An arginine, able both to pair with a carboxylate and to pack against hydrophobic side chains, lay at the heart of a largely helical site on rRNA biogenesis protein rrp5 from Ruminococcus. A 93-residue minibinder was modelled against this target, which may be a single domain of the protein. All structures and outcomes here were computed, and none was tested by experiment.

Target sequence: MSQIKLLLDIISDVRSLGDSLQAYADALTTSDKIGDLNDYEEIYTPPEMQPEPVQAEPPITRADVRAKLAELTRLGFSDAVKELLQKHGAERFSAVADTELPALMKEAETIGT

Starting binder sequence: NNSFLLSGKPLTRRQRREAERMFIRDAAAFQQSFDERLDLEIEWFSLESKRRRGGSPEVDRQIRETERKIIAKSAIIFAQAATLLIILAALMN

A model of the two together, with the target as the first chain:
């Protein structure tokens, strides 16, 4: 029983490593696109479809929502977390689309108030 | 094949590009594993709460099954971490 909680704690500590590895992977992707564009692809610049800069809020990542839901679960709100996921049409967090994450996070912040 | 990652030799330009693609793919799969682990964690804590409120043999069975899945997923996560670190070491060489 307590061994499983300790294992979950160990995996939680590995999570930040996973986030750092993903950040490195993202940097590789950005670098590859710049290099590939210069060397091998036709120059196609999309129209300037930049929205006004996002000045207010940082982007919500899947890792951020995962950490929040894990925190709530550890605090004893696992049933409320399950209800929240079902409200977004998902039995599992792994099935939630990235586009739903901001709304999910906003609602998660109300749990346990 | 991917044996060049373990050779200890500096990567060729082609091998570097392949290793980078592997890293990008495997890092995403690693993140998916943490999503799946969260699902198991939510279930385990929900079942433990139900057990404290008056469990049953079925709840106990579900807890054991969930624990087996947590152990299996954890082993996968550790293997994925090792693979990513091997690729990273090769890229830094």
């Amino acid at each position: 029983m307590s061994q499983i909680k300790l294992l979950l704690d160990i995996i939680s500590d590995v999570r930040s490593l996973g986030d750092s590895l993903q950040a490195y992977a993202d940097a590789l992707t950005t670098s590859d696109k710049i290099g590939d564009l210069n060397d091998y692809e036709e120059i196609y610049t999309p129209p300037e479809m930049q929205p006004e800069p996002v000045q207010a809020e940082p982007p919500i990542t899947r890792a951020d929502v995962r950490a929040k839901l894990a925190e709530l679960t550890r605090l004893g709100f696992s049933d409320a977390v399950k209800e929240l996921l079902q409200k977004h049409g998902a039995e599992r967090f792994s099935a939630v689309a990235d586009t739903e994450l901001p709304a999910l996070m906003k609602e998660a912040e109300t749990i346990g108030t | 094949n991917n044996s060049f990652l373990l050779s200890g030799k500096p990567l060729t330009r082609r091998q570097r590009r392949e290793a980078e693609r592997m890293f990008i793919r495997d890092a995403a799969a690693f993140q998916q594993s943490f999503d799946e682990r969260l699902d198991l964690e939510i279930e385990w804590f929900s079942l433990e709460s139900k057990r404290r409120r008056g469990g049953s043999p079925e709840v106990d069975r579900q807890i054991r099954e969930t624990e087996r899945k947590i152990i299996a997923k954890s082993a996968i996560i550790f293997a994925q971490a090792a693979t990513l670190l091997i690729i990273l070491a090769a890229l830094m060489n």

That arginine was the target's Arg66. The binder's second helix ran past it and supplied most of the interface, while the third helix met target residues from Ile4 to Tyr24. Each variant was compared with the baseline, the best design up to that point.

## Variant 1: positions 20, 34, 41 and 92

Glu20 to Gln, Phe34 to Tyr, Glu41 to Asp and Met92 to Leu were together predicted to be neutral. On the second helix, Tyr34 still packed against target Arg15 and Arg66 and added hydrogen bonds to the backbone of Ile11, Val14 and Arg15. The shorter Asp41 lost the salt bridge to target Arg74, and Leu92 lost contact with target Tyr24. Gains and losses may have cancelled.

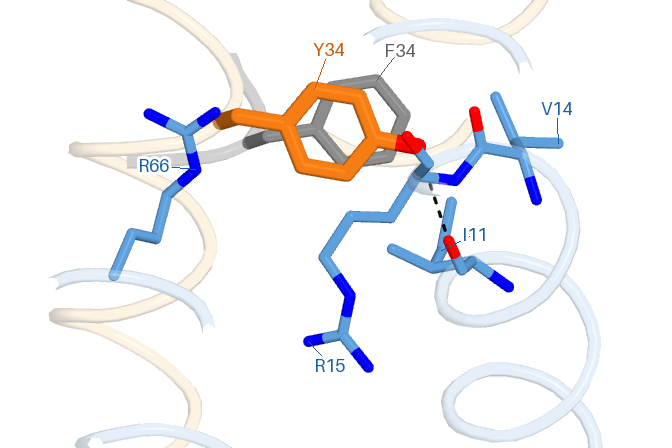
Phe34 to Tyr beside target Ile11, Val14, Arg15 and Arg66, with the old side chain gray, the new one orange and target residues blue. Dashes in these pictures mark polar contacts in a single prediction; only those that persist from model to model count as bonds in the text.

## Variant 2: position 20

With Glu20 to Lys, the design ranked about the same. Both side chains rested against target Leu28. Reversing the charge removed a like-charge pairing with target Asp32, but this apparently mattered little at the edge of the site.

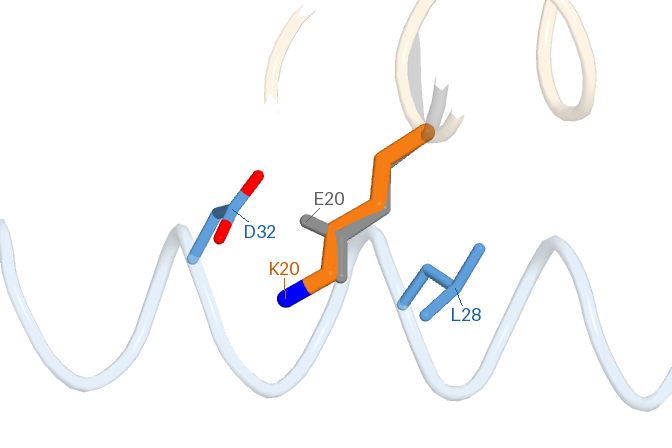
Glu20 to Lys, with target Leu28 and Asp32.

## Variant 3: positions 30, 45, 51 and 91

Combining Phe30 to Trp, Phe45 to Leu, Arg51 to Tyr and Leu91 to Thr gave a binder predicted to bind far more weakly. Trp30 spread beyond target Gly18 and Leu21 onto Val14 and Leu17. Leu45 kept target Thr73 but lost Lys5 and Arg74, and Tyr51 lost target Met1. Crowding at 30 or thinner packing at 45 could have contributed, although neither was isolated.

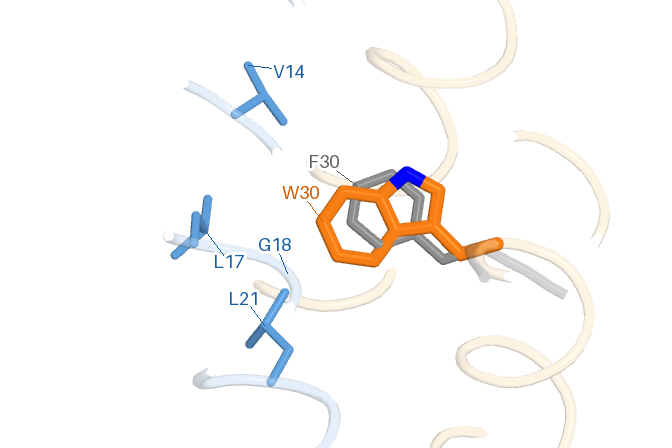
Phe30 to Trp, with target Val14, Leu17, Gly18 and Leu21.

## Variant 4: position 28

Ala28 to Arg was predicted to be neutral. This second-helix position only grazed target Gln22 with either side chain, so the long arginine probably found room without gaining a partner.

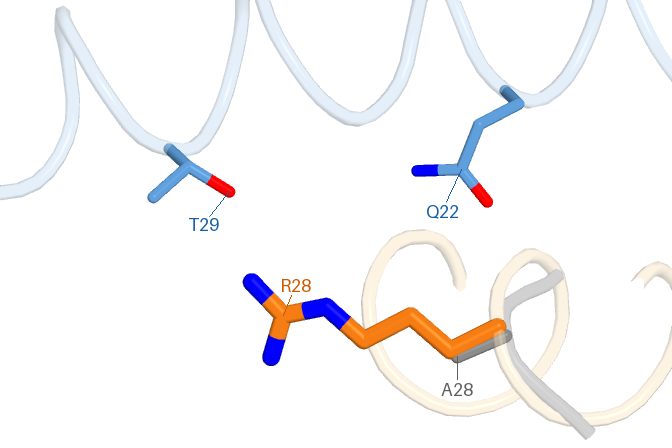
Ala28 to Arg, with target Gln22 and Thr29.

## Variant 5: positions 23, 35, 41 and 51

A variant carrying Phe23 to Ile, Asp35 to Leu, Glu41 to Asp and Arg51 to Tyr ranked far worse. Leu35 packed against target Arg62 and Arg66 but could not replace the aspartate's salt bridges to them. Asp41 again lost target Arg74, Ile23 lost Leu21 and Tyr51 lost Met1. Since Asp41 had been tolerated in variant 1, the charge removed at 35 was a likelier, though unproven, cause.

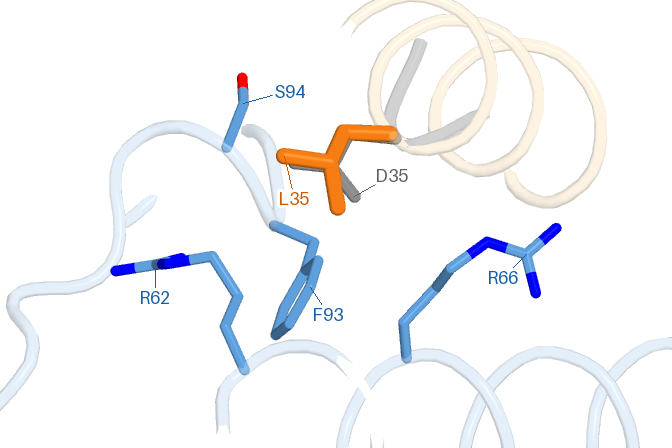
Asp35 to Leu, with target Arg62, Arg66, Phe93 and Ser94.

## Variant 6: position 30

Phe30 to Leu was predicted to bind better, and it became the baseline. Where the ring had pressed against target Gly18 and Leu21, leucine made only glancing contact. On the third helix, binder Phe78 traded target Ile10 for Val14. The contacts gave no clear explanation, though a smaller side chain may have let the helices settle more comfortably.

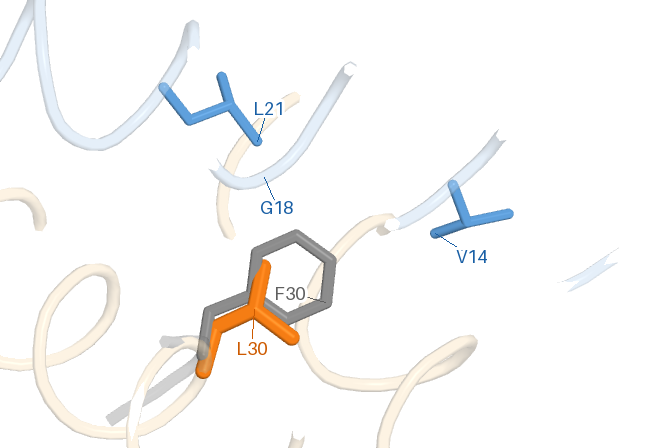
Phe30 to Leu, with target Val14, Gly18 and Leu21.

## Variant 7: position 35

The single substitution Asp35 to Met was predicted to be strongly deleterious. Methionine touched target Arg62 and Ser94, but the salt bridges to Arg62 and Arg66 disappeared. Nearby, binder Asp39 lost its packing against target Phe93 and its hydrogen bond to the Ser94 backbone. Hydrophobic contact was apparently a poor replacement for a carboxylate between the arginines.

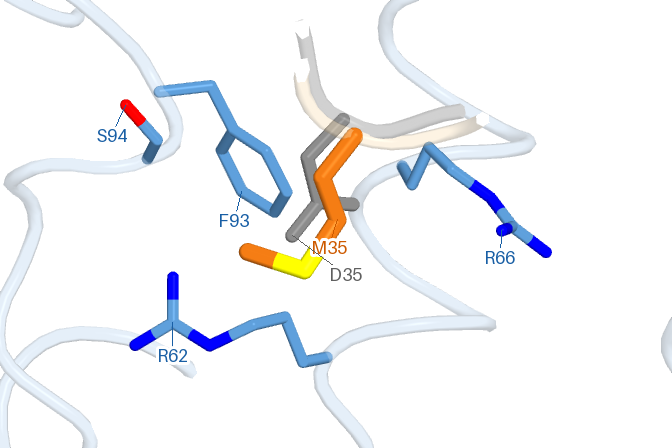
Asp35 to Met, with target Arg62, Arg66, Phe93 and Ser94.

## Variant 8: positions 27, 39, 41 and 45

Ala27 to Arg, Asp39 to Tyr, Glu41 to Asn and Phe45 to Met together ranked far worse. The binder could not be placed reliably, so its new contacts were unknown. In the baseline, Asp39 had hydrogen-bonded to target Phe93 and Ser94, and Glu41 had paired with target Arg15 and Arg74. Removing both acids plausibly hurt, but the other substitutions could have shared the blame.

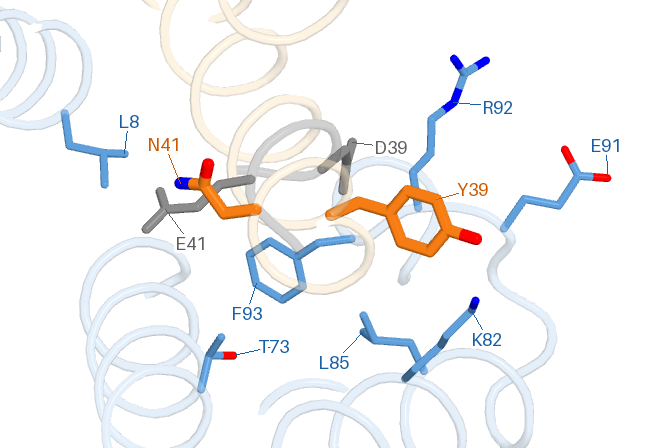
Asp39 to Tyr and Glu41 to Asn, with target residues including Leu8, Thr73, Lys82, Arg92 and Phe93.

## Variant 9: position 84

Leu84 to Thr left the ranking essentially unchanged. From the third helix, threonine still packed against target Leu21, suggesting that a smaller, partly polar side chain sufficed there.

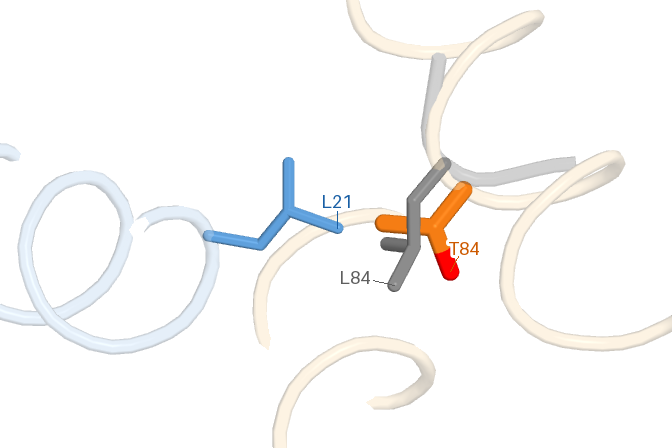
Leu84 to Thr, with target Leu21.

## Variant 10: positions 2, 28, 49 and 88

With Asn2 to Pro, Ala28 to Arg, Ser49 to Leu and Leu88 to Ile, the binder was predicted to bind more tightly, and all four entered the baseline. Pro2 sat in a loop without lasting target contact, and Arg28 still only brushed target Gln22. Leu49 extended a faint contact with target Asp79 to Gly76 and Ser78, while Ile88 kept the packing against target Tyr24. These modest changes did not reveal the source of the gain.

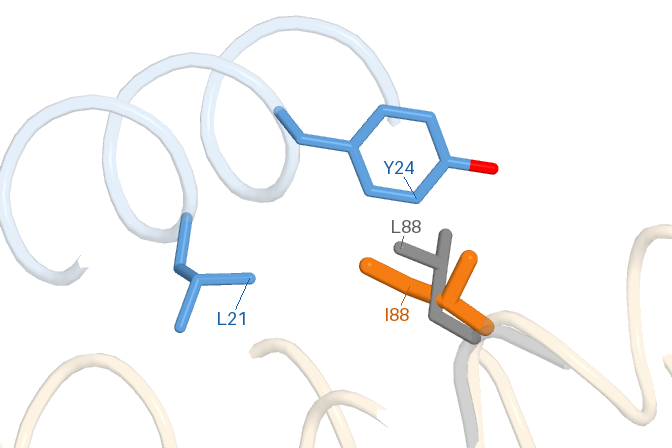
Leu88 to Ile, with target Leu21 and Tyr24.

## Variant 11: positions 27, 35, 41 and 67

The set Ala27 to Gly, Asp35 to Ser, Glu41 to Tyr and Glu67 to Asn was predicted to bind much worse. No dependable binding geometry emerged. The set removed the acids that had paired with target Arg62, Arg66 and Arg74, and glycine may also have loosened the second helix. Their separate effects remained unresolved.

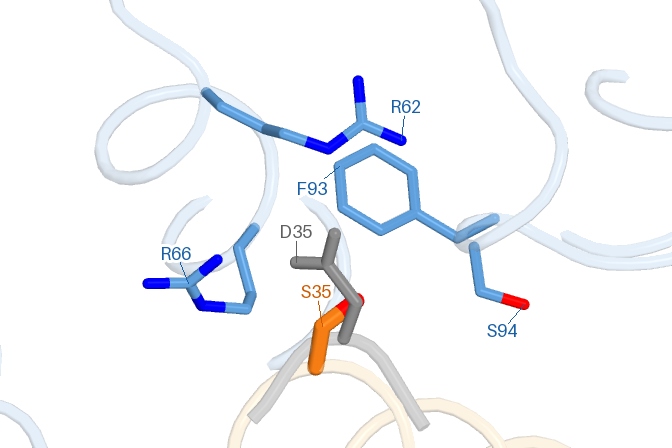
Asp35 to Ser, laid onto the earlier design's pose, with target Arg62, Arg66, Phe93 and Ser94.

## Variant 12: positions 34, 38, 49 and 77

Phe34 to His, Leu38 to Gln, Leu49 to Ile and Ile77 to Tyr, made together, ranked far below the baseline. The modelled placement was too uncertain to interpret. Phe34 had covered target Ile11, Val14, Arg15 and Arg66, and Leu38 had nestled among Arg66, Leu69, Ala70 and Phe93. Making both more polar may have weakened this hydrophobic centre, or Tyr77 may have crowded target Ile11.

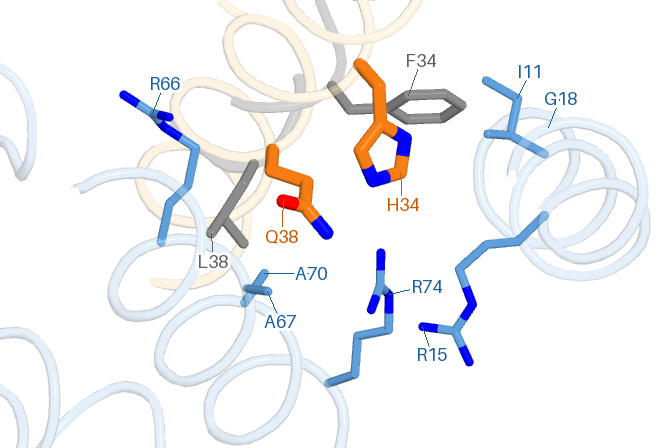
Leu38 to Gln and Phe34 to His, with target residues including Ile11, Arg15, Arg66 and Ala70.

## Variant 13: positions 36, 42, 45 and 67

Together, Glu36 to Phe, Ile42 to Tyr, Phe45 to Ala and Glu67 to Pro were predicted to be highly deleterious. The complex had no trustworthy arrangement. Tyrosine may have overfilled the space Ile42 had occupied among target Thr73, Val81 and Lys82, while alanine removed the ring covering target Thr73 and Arg74. Proline could also have disrupted the third helix.

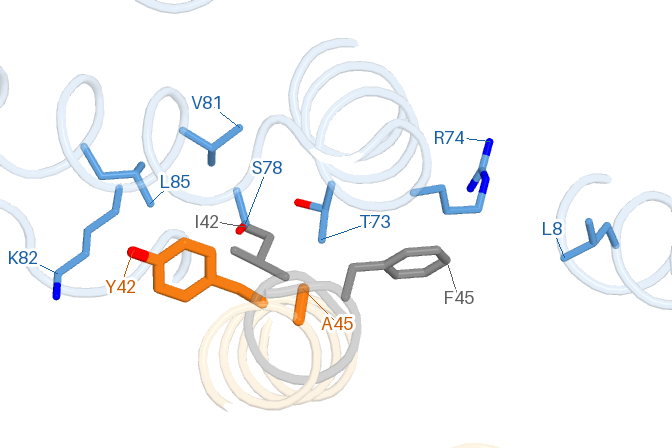
Ile42 to Tyr and Phe45 to Ala, with target residues including Thr73, Arg74, Val81 and Lys82.

## Variant 14: position 46

Ser46 to Ile ranked level with the baseline. The serine residue had hydrogen-bonded to target Asp79 and, through a backbone contact, to Ser78. Isoleucine instead packed against target Ser78 and Lys82, apparently an even exchange.

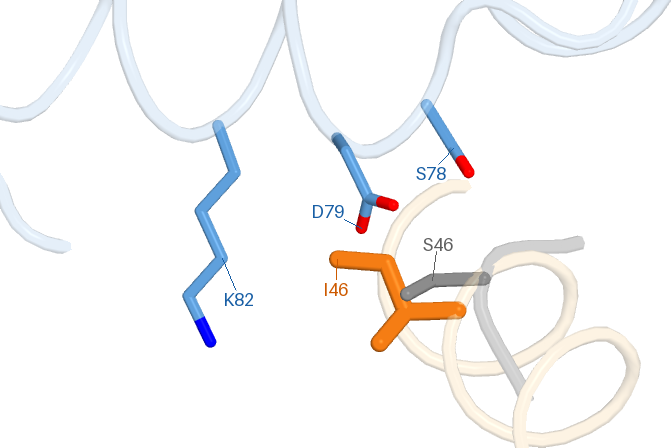
Ser46 to Ile, with target Ser78, Asp79 and Lys82.

## Variant 15: position 35

After Asp35 to Glu, the binder was predicted to bind more weakly. Glutamate kept the salt bridge to target Arg62 but lost the one to Arg66, along with contact with Ser94. The penalty was smaller than for methionine, suggesting that charge helped but that aspartate's shorter reach was needed to engage both arginines.

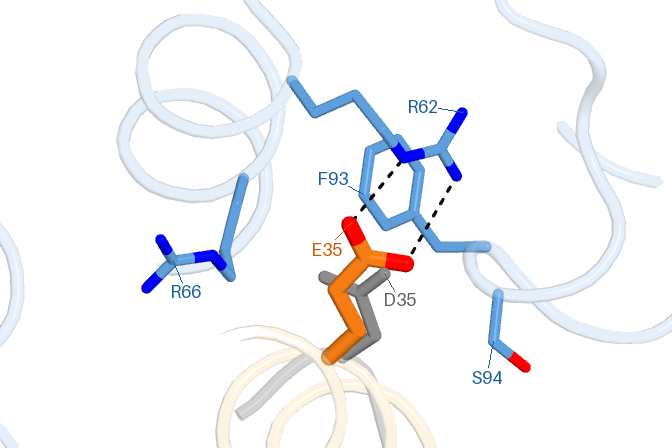
Asp35 to Glu, with target Arg62, Arg66, Phe93 and Ser94.

## Variant 16: position 24

Ile24 to Val was predicted to be neutral. Valine preserved the packing against target Ala25 and Leu28, so isoleucine's extra carbon seemed dispensable.

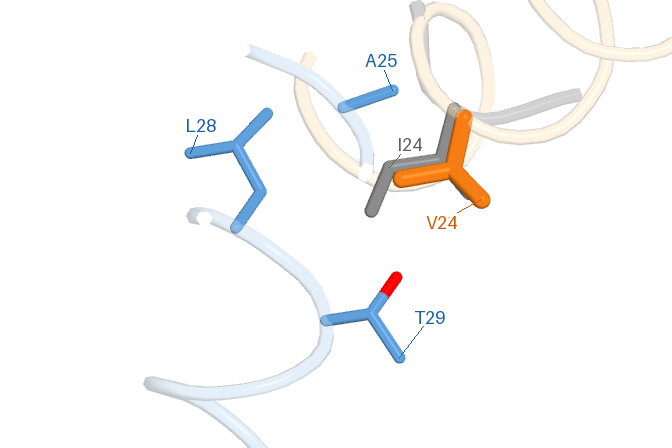
Ile24 to Val, with target Ala25, Leu28 and Thr29.

## Variant 17: position 37

Arg37 to Glu ranked far better and was carried forward as the baseline. On the second helix, the arginine had packed against target Leu8 and Ile11 while holding its positive charge near Arg15 and Arg74. Glutamate kept the Ile11 contact and formed a salt bridge with Arg15. Binder Phe78 also gained target Leu7 and Ile10. Turning repulsion into attraction most likely explained the large gain.

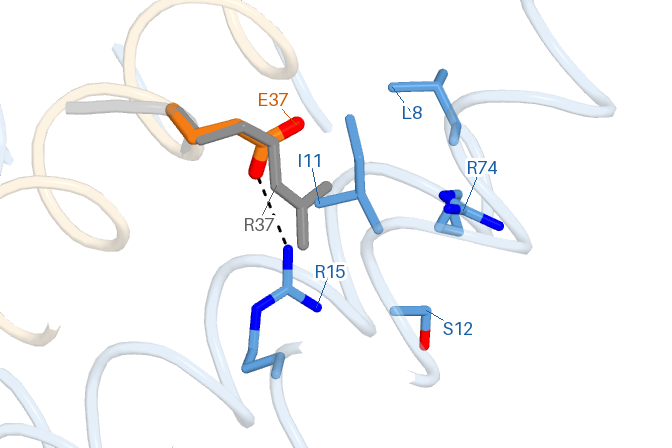
Arg37 to Glu, with target Leu8, Ile11, Ser12, Arg15 and Arg74.

## Variant 18: position 32

Gln32 to Arg made no appreciable difference to the ranking. Glutamine had only skimmed target Ser94, and arginine made no persistent contact, so its added charge probably pointed away from the interface.

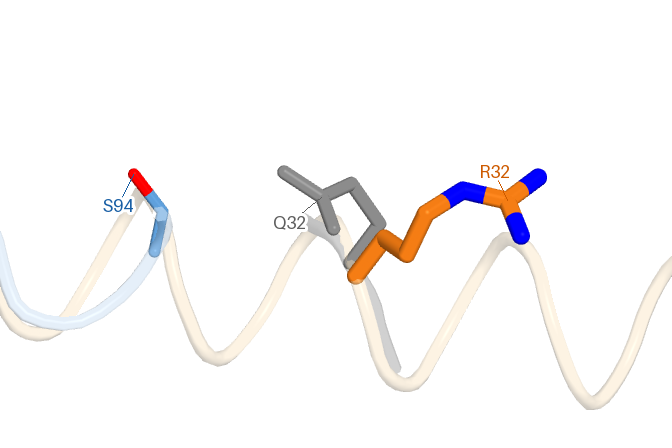
Gln32 to Arg, with target Ser94.

## What the target wanted

The best design was variant 17, which ranked far better than the start and had a confidently predicted interface. It carried Asn2 to Pro, Ala28 to Arg, Phe30 to Leu, Arg37 to Glu, Ser49 to Leu and Leu88 to Ile.

Final binder sequence: NPSFLLSGKPLTRRQRREAERMFIRDARALQQSFDEELDLEIEWFSLELKRRRGGSPEVDRQIRETERKIIAKSAIIFAQAATLLIIIAALMN

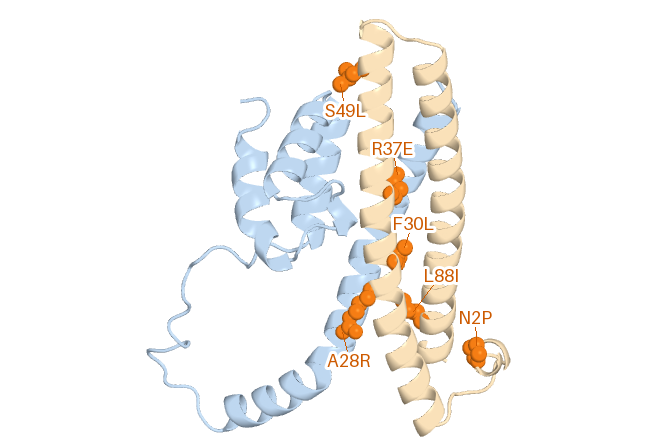
The final complex, with the target pale blue, the binder pale orange and side chains that differ from the start as orange spheres.

The predictions favored an acidic second helix facing the target's arginines. The clearest preferences were aspartate at binder position 35, bridging target Arg62 and Arg66, and glutamate at 37, pairing with target Arg15. Binder Asp39 hydrogen-bonded to target Phe93 and Ser94, and Glu41 paired with target Arg15 and Arg74, although neither was changed alone.

Around these charges, the models favored hydrophobic packing from binder Phe23, Phe34, Leu38, Ile42 and Phe45, with Phe78 contributing from the third helix. Evidence for that packing came from contacts and combined substitutions, and tyrosine appeared tolerable at 34. Leucine was preferred to phenylalanine at 30, while binder positions 20, 24, 28, 32, 46 and 84 accepted the alternatives tried.

The predictions argued against a positive charge at binder position 37, a longer or uncharged side chain at 35, and changing several central packing residues or acids at once.